# A minibinder on the surface of a bacterial peroxiredoxin

The surface this binder covered had two neighbouring parts. One was a largely polar loop, carrying lysine, asparagine and threonine. The other was a stretch of strand and loop with exposed phenylalanine, leucine and methionine, and positively charged side chains lay nearby. Both belonged to the target, a thioredoxin-dependent peroxiredoxin from Pseudomonadota.

Target sequence: MKPALSRSGLAALALLALAAAAAAQESPTTGQPAPDFRLQDQNGEWHSLSDYRGKWVVMYFYPKDNTPGCTTQACELRDNIFAFREVGAVILGVSVDDVTSHKEFAEEYSLPFPILADAEKKVATRYGVLTKFLGMMELARRDTFLIDPQGRIAKHYVKVDPEGHSEMVLADLKALVAGKPDGKSG

Starting minibinder, 69 residues long: QRYTREEMREILMESFREALRQRRQQQGQQTEEQRQEARRLQRLAPQAIDQFMDTDDPEAFEEQLQQQQ

Computed backbone of the complex, before any changes:
Amino acid sequence: MKPALSRSGLAALALLALAAAAAAQESPTTGQPAPDFRLQDQNGEWHSLSDYRGKWVVMYFYPKDNTPGCTTQACELRDNIFAFREVGAVILGVSVDDVTSHKEFAEEYSLPFPILADAEKKVATRYGVLTKFLGMMELARRDTFLIDPQGRIAKHYVKVDPEGHSEMVLADLKALVAGKPDGKSG
Amino acid sequence: QRYTREEMREILMESFREALRQRRQQQGQQTEEQRQEARRLQRLAPQAIDQFMDTDDPEAFEEQLQQQQ
């Protein structure tokens, strides 16, 4: 007598786990709903994507707190914060570092926006940006997603150069916002 | 609390060593090929970490190695 259910159940569970892992590795495309999240910032405060309905969200992933490139990127975004706010945007940083690391990083460089701790790596996985350093350490790739006020992906920047990224994103946001009826060259 | 470049390098080196230990535990009895790969990664880690700190791109070192092949 073969307990066919038990062998079929094990095979089905293995196949489902593999399929789920494969699906979670792709980045969302323009026009699709941005994957939800619920993460703590450097002050332990919880943030979800739905908290930001009605605003543009610049969600930038980065590999690791305190490295030179991550510092440059964060500081350039900080230095442009009022320009982002003027166009109705908020900035969210995300890395796999924990809340304690984020608190030190944000205090050292006076970062005025939330940096979210994806220590379980689930959000980086859902956004398709989790990668491995030398095949070993899991870190987020340096990708940025623009998310519109309805929670849909408007643009995905892949493997960005930290220098000048803030200005590029700001210019793109201004162009997207200016697509409303008051454009000068109409 | 600010980290010097050397302090950050040591933090990353220790994180990498811990990741190697965890992989070894997950593999159980390693094949000779797995042992050779672990030794190779351990030799490459200092240079890869320096390049990561310079470029802040976790994939850049391996991409350069592929280009040299």

All structures and binding effects described here came from computation, not experiment.

In the starting model, the binder's first helix reached across both parts, with M8 against target N66 and T67, L12 against target K64, and F16 against target L134 and M136. The second helix set I49 and F52 against target F133. The following loop and third helix brought acidic residues up to target R142 and K159.

Each step applied one or more changes to the parent, meaning the best design up to that point.

## The end of the second helix

The first step changed the binder by F52Y+D57E, and the predicted result was impaired binding. Binder F52 had rested against target P63, F133 and L139, whereas the tyrosine kept only P63. In the adjoining loop, D57 had formed a salt bridge with target K159, which the longer glutamate hardly reached. Binder D56 also stopped packing against target G69. A hydroxyl may have suited the greasy site poorly, but the lost salt bridge could equally explain the decline. The starting design remained the parent.

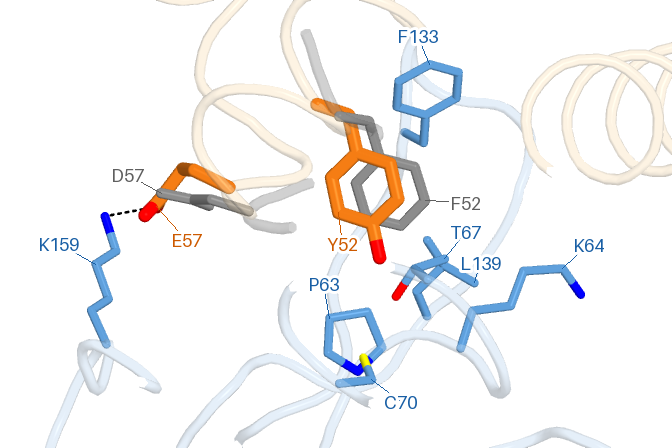
F52Y+D57E, with the binder's old side chains in gray, its new ones in orange, and target residues including P63, F133, L139 and K159 in blue. In every panel, a dashed line is a polar contact in that particular model; the text follows the consensus of the predictions, so the two can differ.

The M53L variant was predicted to bind more strongly. The methionine, on the second helix, had only grazed target P68, while the leucine settled against target T67. Leucine is branched and less flexible, which plausibly made it a better partner for the small nonpolar face of threonine. The gain came even though binder D56 lost its salt bridge and packing with target R142, and binder P58 came away from target T131. M53L was carried forward.

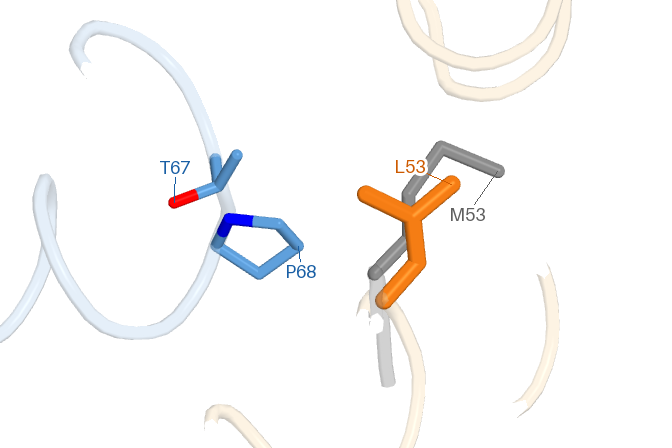
M53L beside target T67 and P68.

## The first helix and the binder's loops

For L12Y+A48S, the model expected binding to fall sharply. In the parent, L12 on the first helix lay along target K64, and A48 on the second sat against target F133 and L134. The variant could not be placed reliably on the target, so its contacts were unknown. A bulky ring at one site or a polar hydroxyl at the other might have been responsible. Neither change was kept.

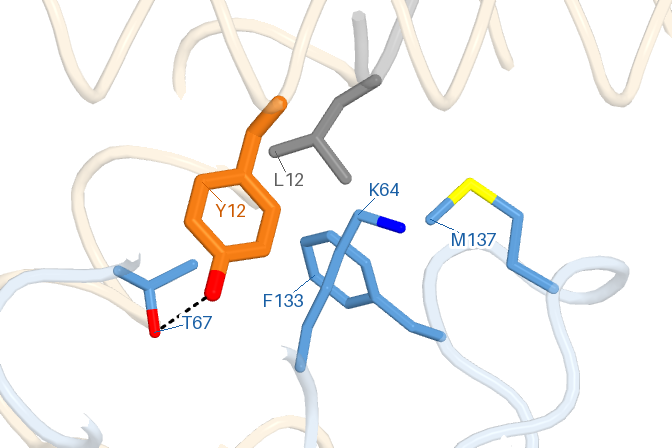
L12Y with target K64, T67, F133 and M137.

R2H+L12Y made the binder, by prediction, much looser than the parent. Near the binder's N terminus, H2 retained the backbone hydrogen bond to target E108, but shifted its packing from E108 to target Y109 and hydrogen-bonded there too. Y12 still lay against target K64 and also reached T67. Elsewhere, binder D56 traded a backbone hydrogen bond with target R142 for a salt bridge, P58 regained target T131, and F52 lost target L139.

These contacts did not readily explain so large a drop. Its presence in both this step and the previous one made L12Y the suspect, although it was never tested alone. The parent stayed.

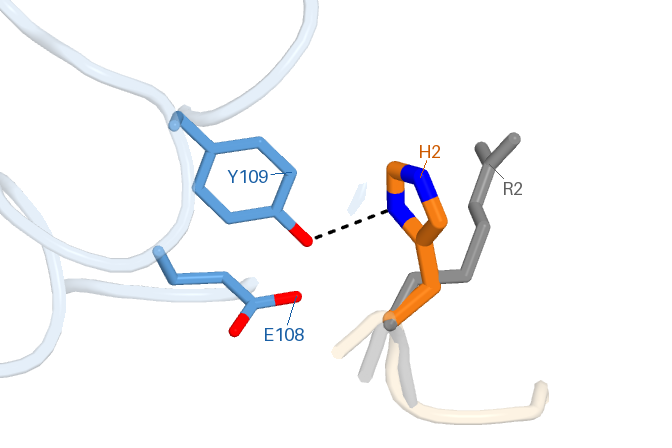
R2H near target E108 and Y109, with the old binder overlaid on the new pose.

Against the parent, the R23Y+D56N+D57E variant lost heavily on predicted affinity. Binder R23, on the first helix, had touched target M136. In the loop after the second helix, D56 had packed against target G69 and P162 and made hydrogen bonds with G69 and R142, while D57 paired with target K159. No dependable complex emerged for the variant. Neutralizing one acid and lengthening its neighbour may have unsettled a loop that faced positive charges, but the effects could not be separated. The changes were dropped.

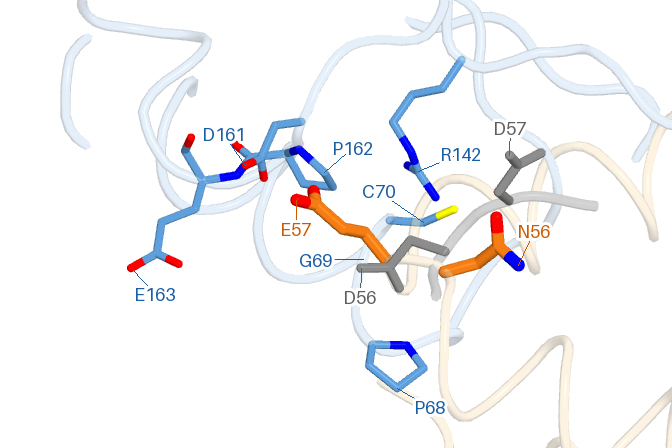
D56N+D57E near target G69, R142 and P162, with the variant overlaid on the earlier design's pose.

## Around the target's hydrophobic patch

The binder was next changed by A48G+E62D, and what followed was enhanced binding in the model. Without alanine's methyl group, position 48 only brushed target F133 and L134. On the third helix, E62 had packed against target L134 and hydrogen-bonded to the backbone of G135. The shorter aspartate kept both interactions, and added packing against target F133 and a hydrogen bond to the L134 backbone.

Binder S15 also gained contact with target M137, and I49 with target L134. In exchange, R2 lost its backbone hydrogen bond to target E108, L41 left target M136, and F52 left target L139. A carboxylate held neatly against backbone amides offered a plausible explanation, though the glycine may also have let the helices settle differently. Both changes joined M53L in the parent.

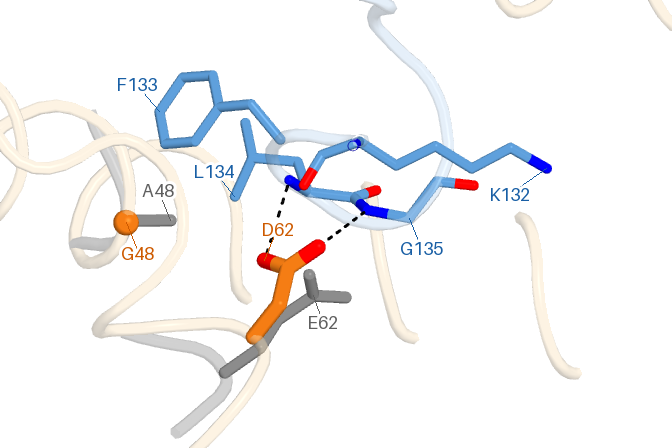
A48G+E62D with target K132, F133, L134 and G135.

The L12E+L41I+F61W variant was expected to bind far less strongly. It altered a residue on each helix: L12 had lain against target K64, while L41 and F61 both touched target L134. The model found no convincing arrangement for the new sequence. Glutamate beside lysine can look attractive, but lysine also has a long hydrocarbon stem that leucine can cover. Losing that cover, or reshaping the side chains around target L134, could have done the damage. The parent was retained.

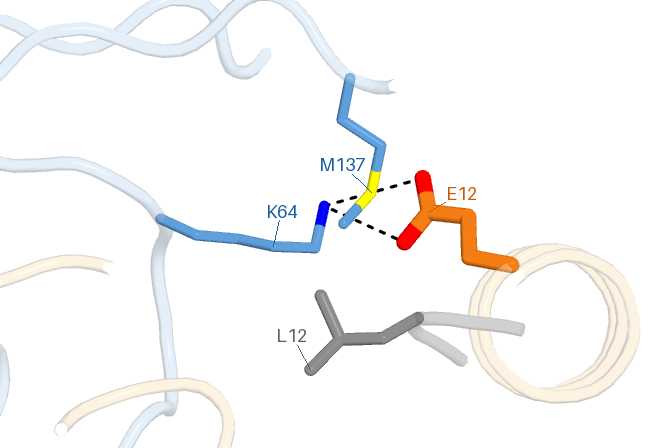
L12E beside target K64 and M137.

For R2Y+L20V+E59T, the model expected binding to fall. Binder Y2 packed against target Y109 as well as E108, which arginine had already touched, and V20 preserved the first helix's contact with target M136. On the third helix, E59 had hydrogen-bonded to target T131 and formed a salt bridge with K159. Threonine made neither bond, merely resting against target R141 and K159.

Packing shifted elsewhere too. Binder M8 moved from target N66 to K64 and L41 gained target G135 and M136, while A19 lost target M136 and L53 lost target T67. The missing polar bonds at position 59 seemed a likely cost, though not an isolated one. The variant was set aside.

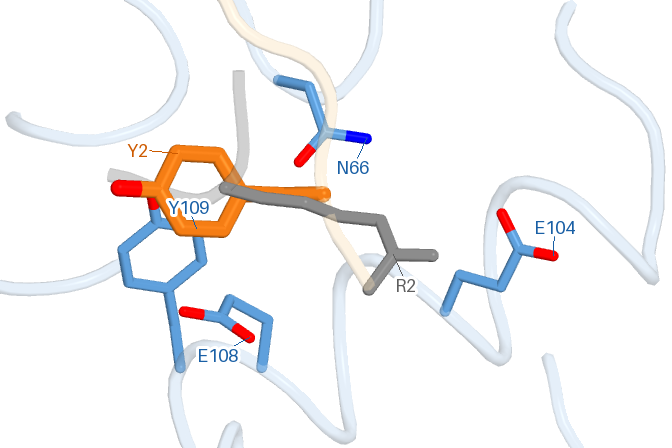
R2Y with target N66, E104, E108 and Y109.

## The face of the second helix and the loop beyond

I49M made the binder much looser than the parent, according to the prediction. Binder I49 had packed against target F133 and L134, and with methionine there the binding geometry became uncertain. Because this change came alone, it showed that being hydrophobic was not enough at this position. Isoleucine's compact, branched shape probably supplied a fit that a longer, floppier chain could not. I49 stayed.

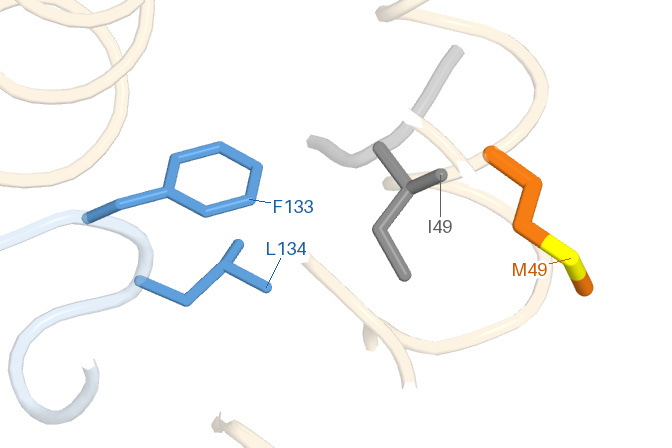
I49M beside target F133 and L134, with the variant overlaid on the earlier design's pose.

Set against the parent, L41T+I49E lost by a wide margin on computed affinity. Both original residues had touched target L134, and I49 had also met target F133. The variant gave no trustworthy structure of the complex. Burying a charge against these greasy side chains would mean stripping away its water with little in return, and threonine at 41 may have added to the cost. Neither change was adopted.

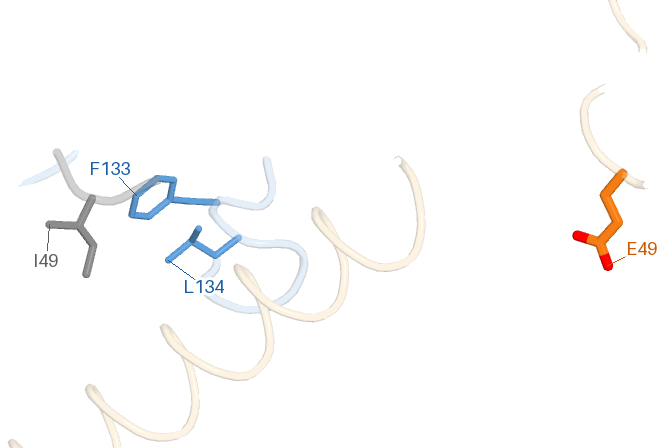
I49E beside target F133 and L134, with the variant superimposed on the earlier design's pose.

Changing the binder by D56T+P58Q led to severely impaired binding in the model. Within the loop, D56 had contacted target G69, R142 and P162, and P58 had nestled against target P63 and F133. Where the variant would sit was unclear. Proline both stiffens a loop and offers a nonpolar ring, so glutamine may have sacrificed shape and packing together, though the branched threonine could also have strained the turn. The parent carried on unchanged.

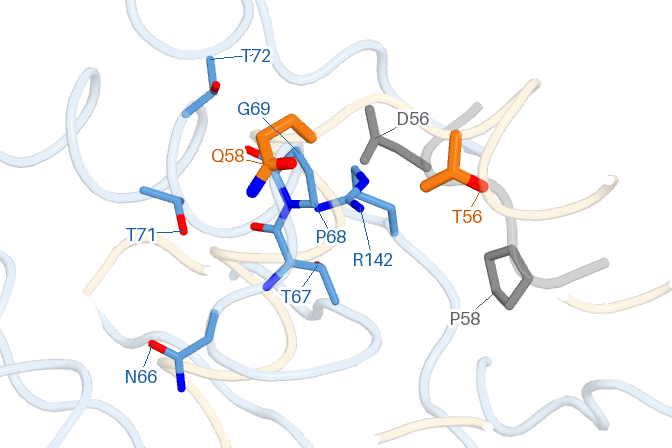
D56T+P58Q with target T67, P68, G69 and R142, with the variant overlaid on the earlier design's pose.

The F52K variant was predicted to bind far less strongly. In the parent, the ring of F52 lay against target P63, T67 and F133, linking the polar loop to the hydrophobic patch. The model could not settle on a placement for the lysine variant. A flexible, charged chain was presumably a poor substitute for that broad nonpolar face, especially on a surface already bearing positive charges. F52 was kept.

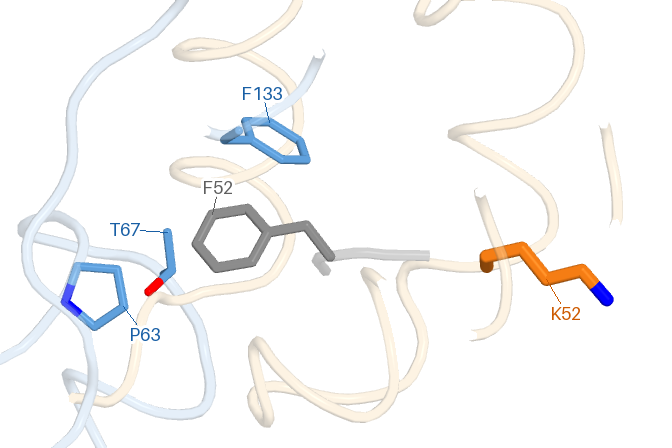
F52K among target P63, T67 and F133, with the variant set onto the earlier design's pose.

For F16L+F52H+L53H, binding was expected to drop steeply. Binder F16 had spanned target L134, M136 and M137, F52 had occupied its linking site, and L53 had covered target T67. No reliable new contacts could be read. Histidine retains a ring but is smaller and more polar than phenylalanine, so the result fitted the idea that position 52 needed a nonpolar one. Either accompanying change could also have contributed, and all were discarded.

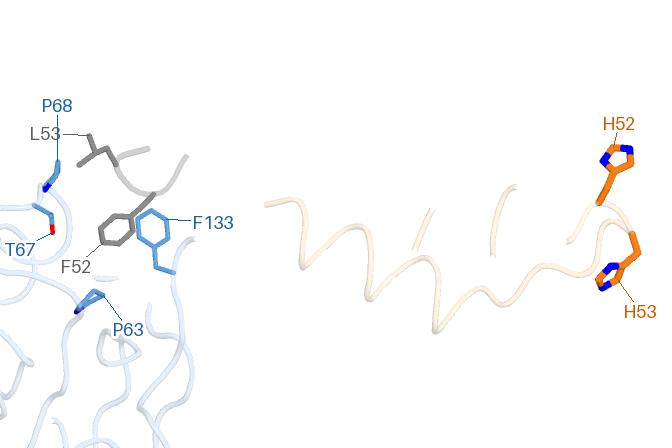
F52H+L53H near target P63, T67, P68 and F133, with the variant overlaid on the earlier design's pose.

## The rim of the interface

A45E gave a looser binder than the parent in the prediction. On the second helix, alanine and glutamate alike made only glancing contact with target L134. The differences appeared nearby, where binder I49 lost its packing against target L134 and D62 lost its packing against target F133. A larger, charged residue at the edge of the patch may have nudged these side chains out of place. The change was not kept.

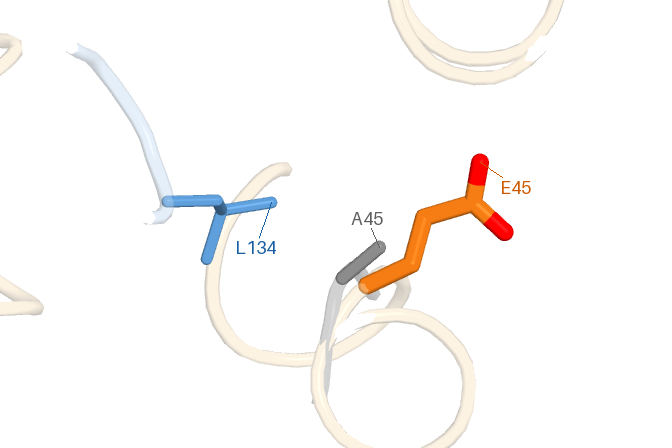
A45E beside target L134.

Against the parent, the S15D+R23Y+D56G variant won on predicted affinity. On the first helix, D15 kept serine's contact with target M137 and added a salt bridge to target K64. Y23 still packed against target M136. It gave up arginine's hydrogen bond to the target G135 backbone, but also removed a positive charge from beside target K132. In the loop, G56 let go of target G69 and P162 while keeping its backbone hydrogen bond to R142. Binder F52 gained contact with target K64.

Better charge matching along the first helix was a reasonable interpretation, although no single change could be credited. R23Y had also appeared with D56N+D57E, which suggested that those loop changes, or the combination, caused the earlier loss. S15D, R23Y and D56G were all carried forward.

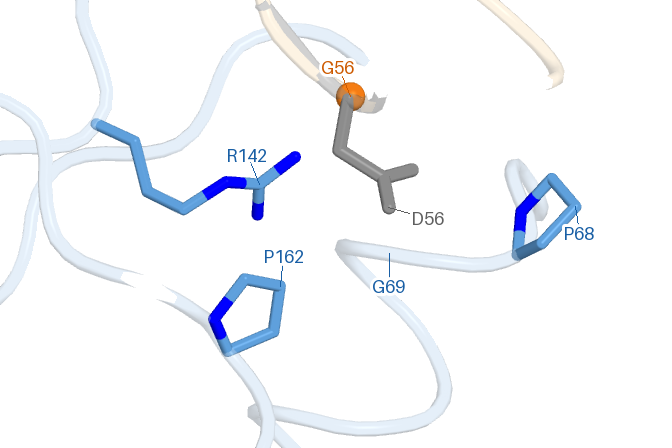
D56G with target P68, G69, R142 and P162.

## The interface as a whole

The best design combined S15D+R23Y+A48G+M53L+D56G+E62D. It was predicted to bind far better than the starting design, and its interface was modelled with confidence.

Final sequence: QRYTREEMREILMEDFREALRQYRQQQGQQTEEQRQEARRLQRLAPQGIDQFLDTGDPEAFDEQLQQQQ

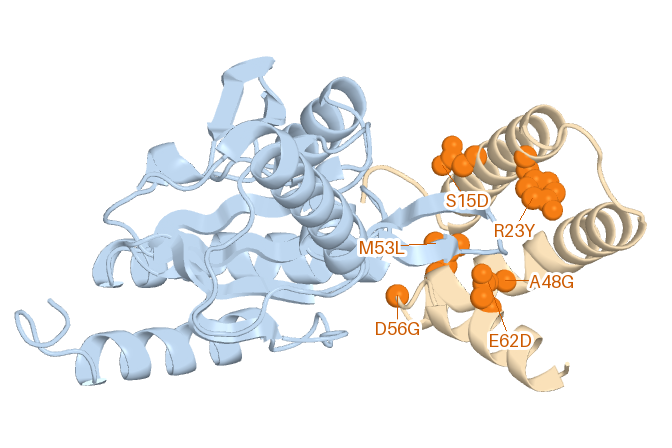
The whole final complex, with the target in pale blue, the binder in pale orange, and side chains that differ from the start as orange spheres.

The predictions favored a closely fitted nonpolar centre. The clearest evidence came from single changes: branched isoleucine at binder position 49 against target F133 and L134, phenylalanine at 52 between target P63 and F133, and leucine at 53 against target T67. Binder F16, L41, P58 and F61 completed the cover of the hydrophobic patch, and L12 lay along target K64, though these were only varied alongside other changes.

Around that centre, the favored designs placed acids where they had specific partners: D15 with target K64, E59 and E63 with target K159, and D62 with the backbone of target L134 and G135. Position 23 accommodated an uncharged ring against target M136, and position 56 could hold target R142 through its backbone alone.

The predictions argued against charge or extra polarity in the centre, methionine at 49, and an unpartnered acid at 45. More tentatively, they also disfavored replacing the binder's L12 or P58, lengthening D57, or removing the charge from E59.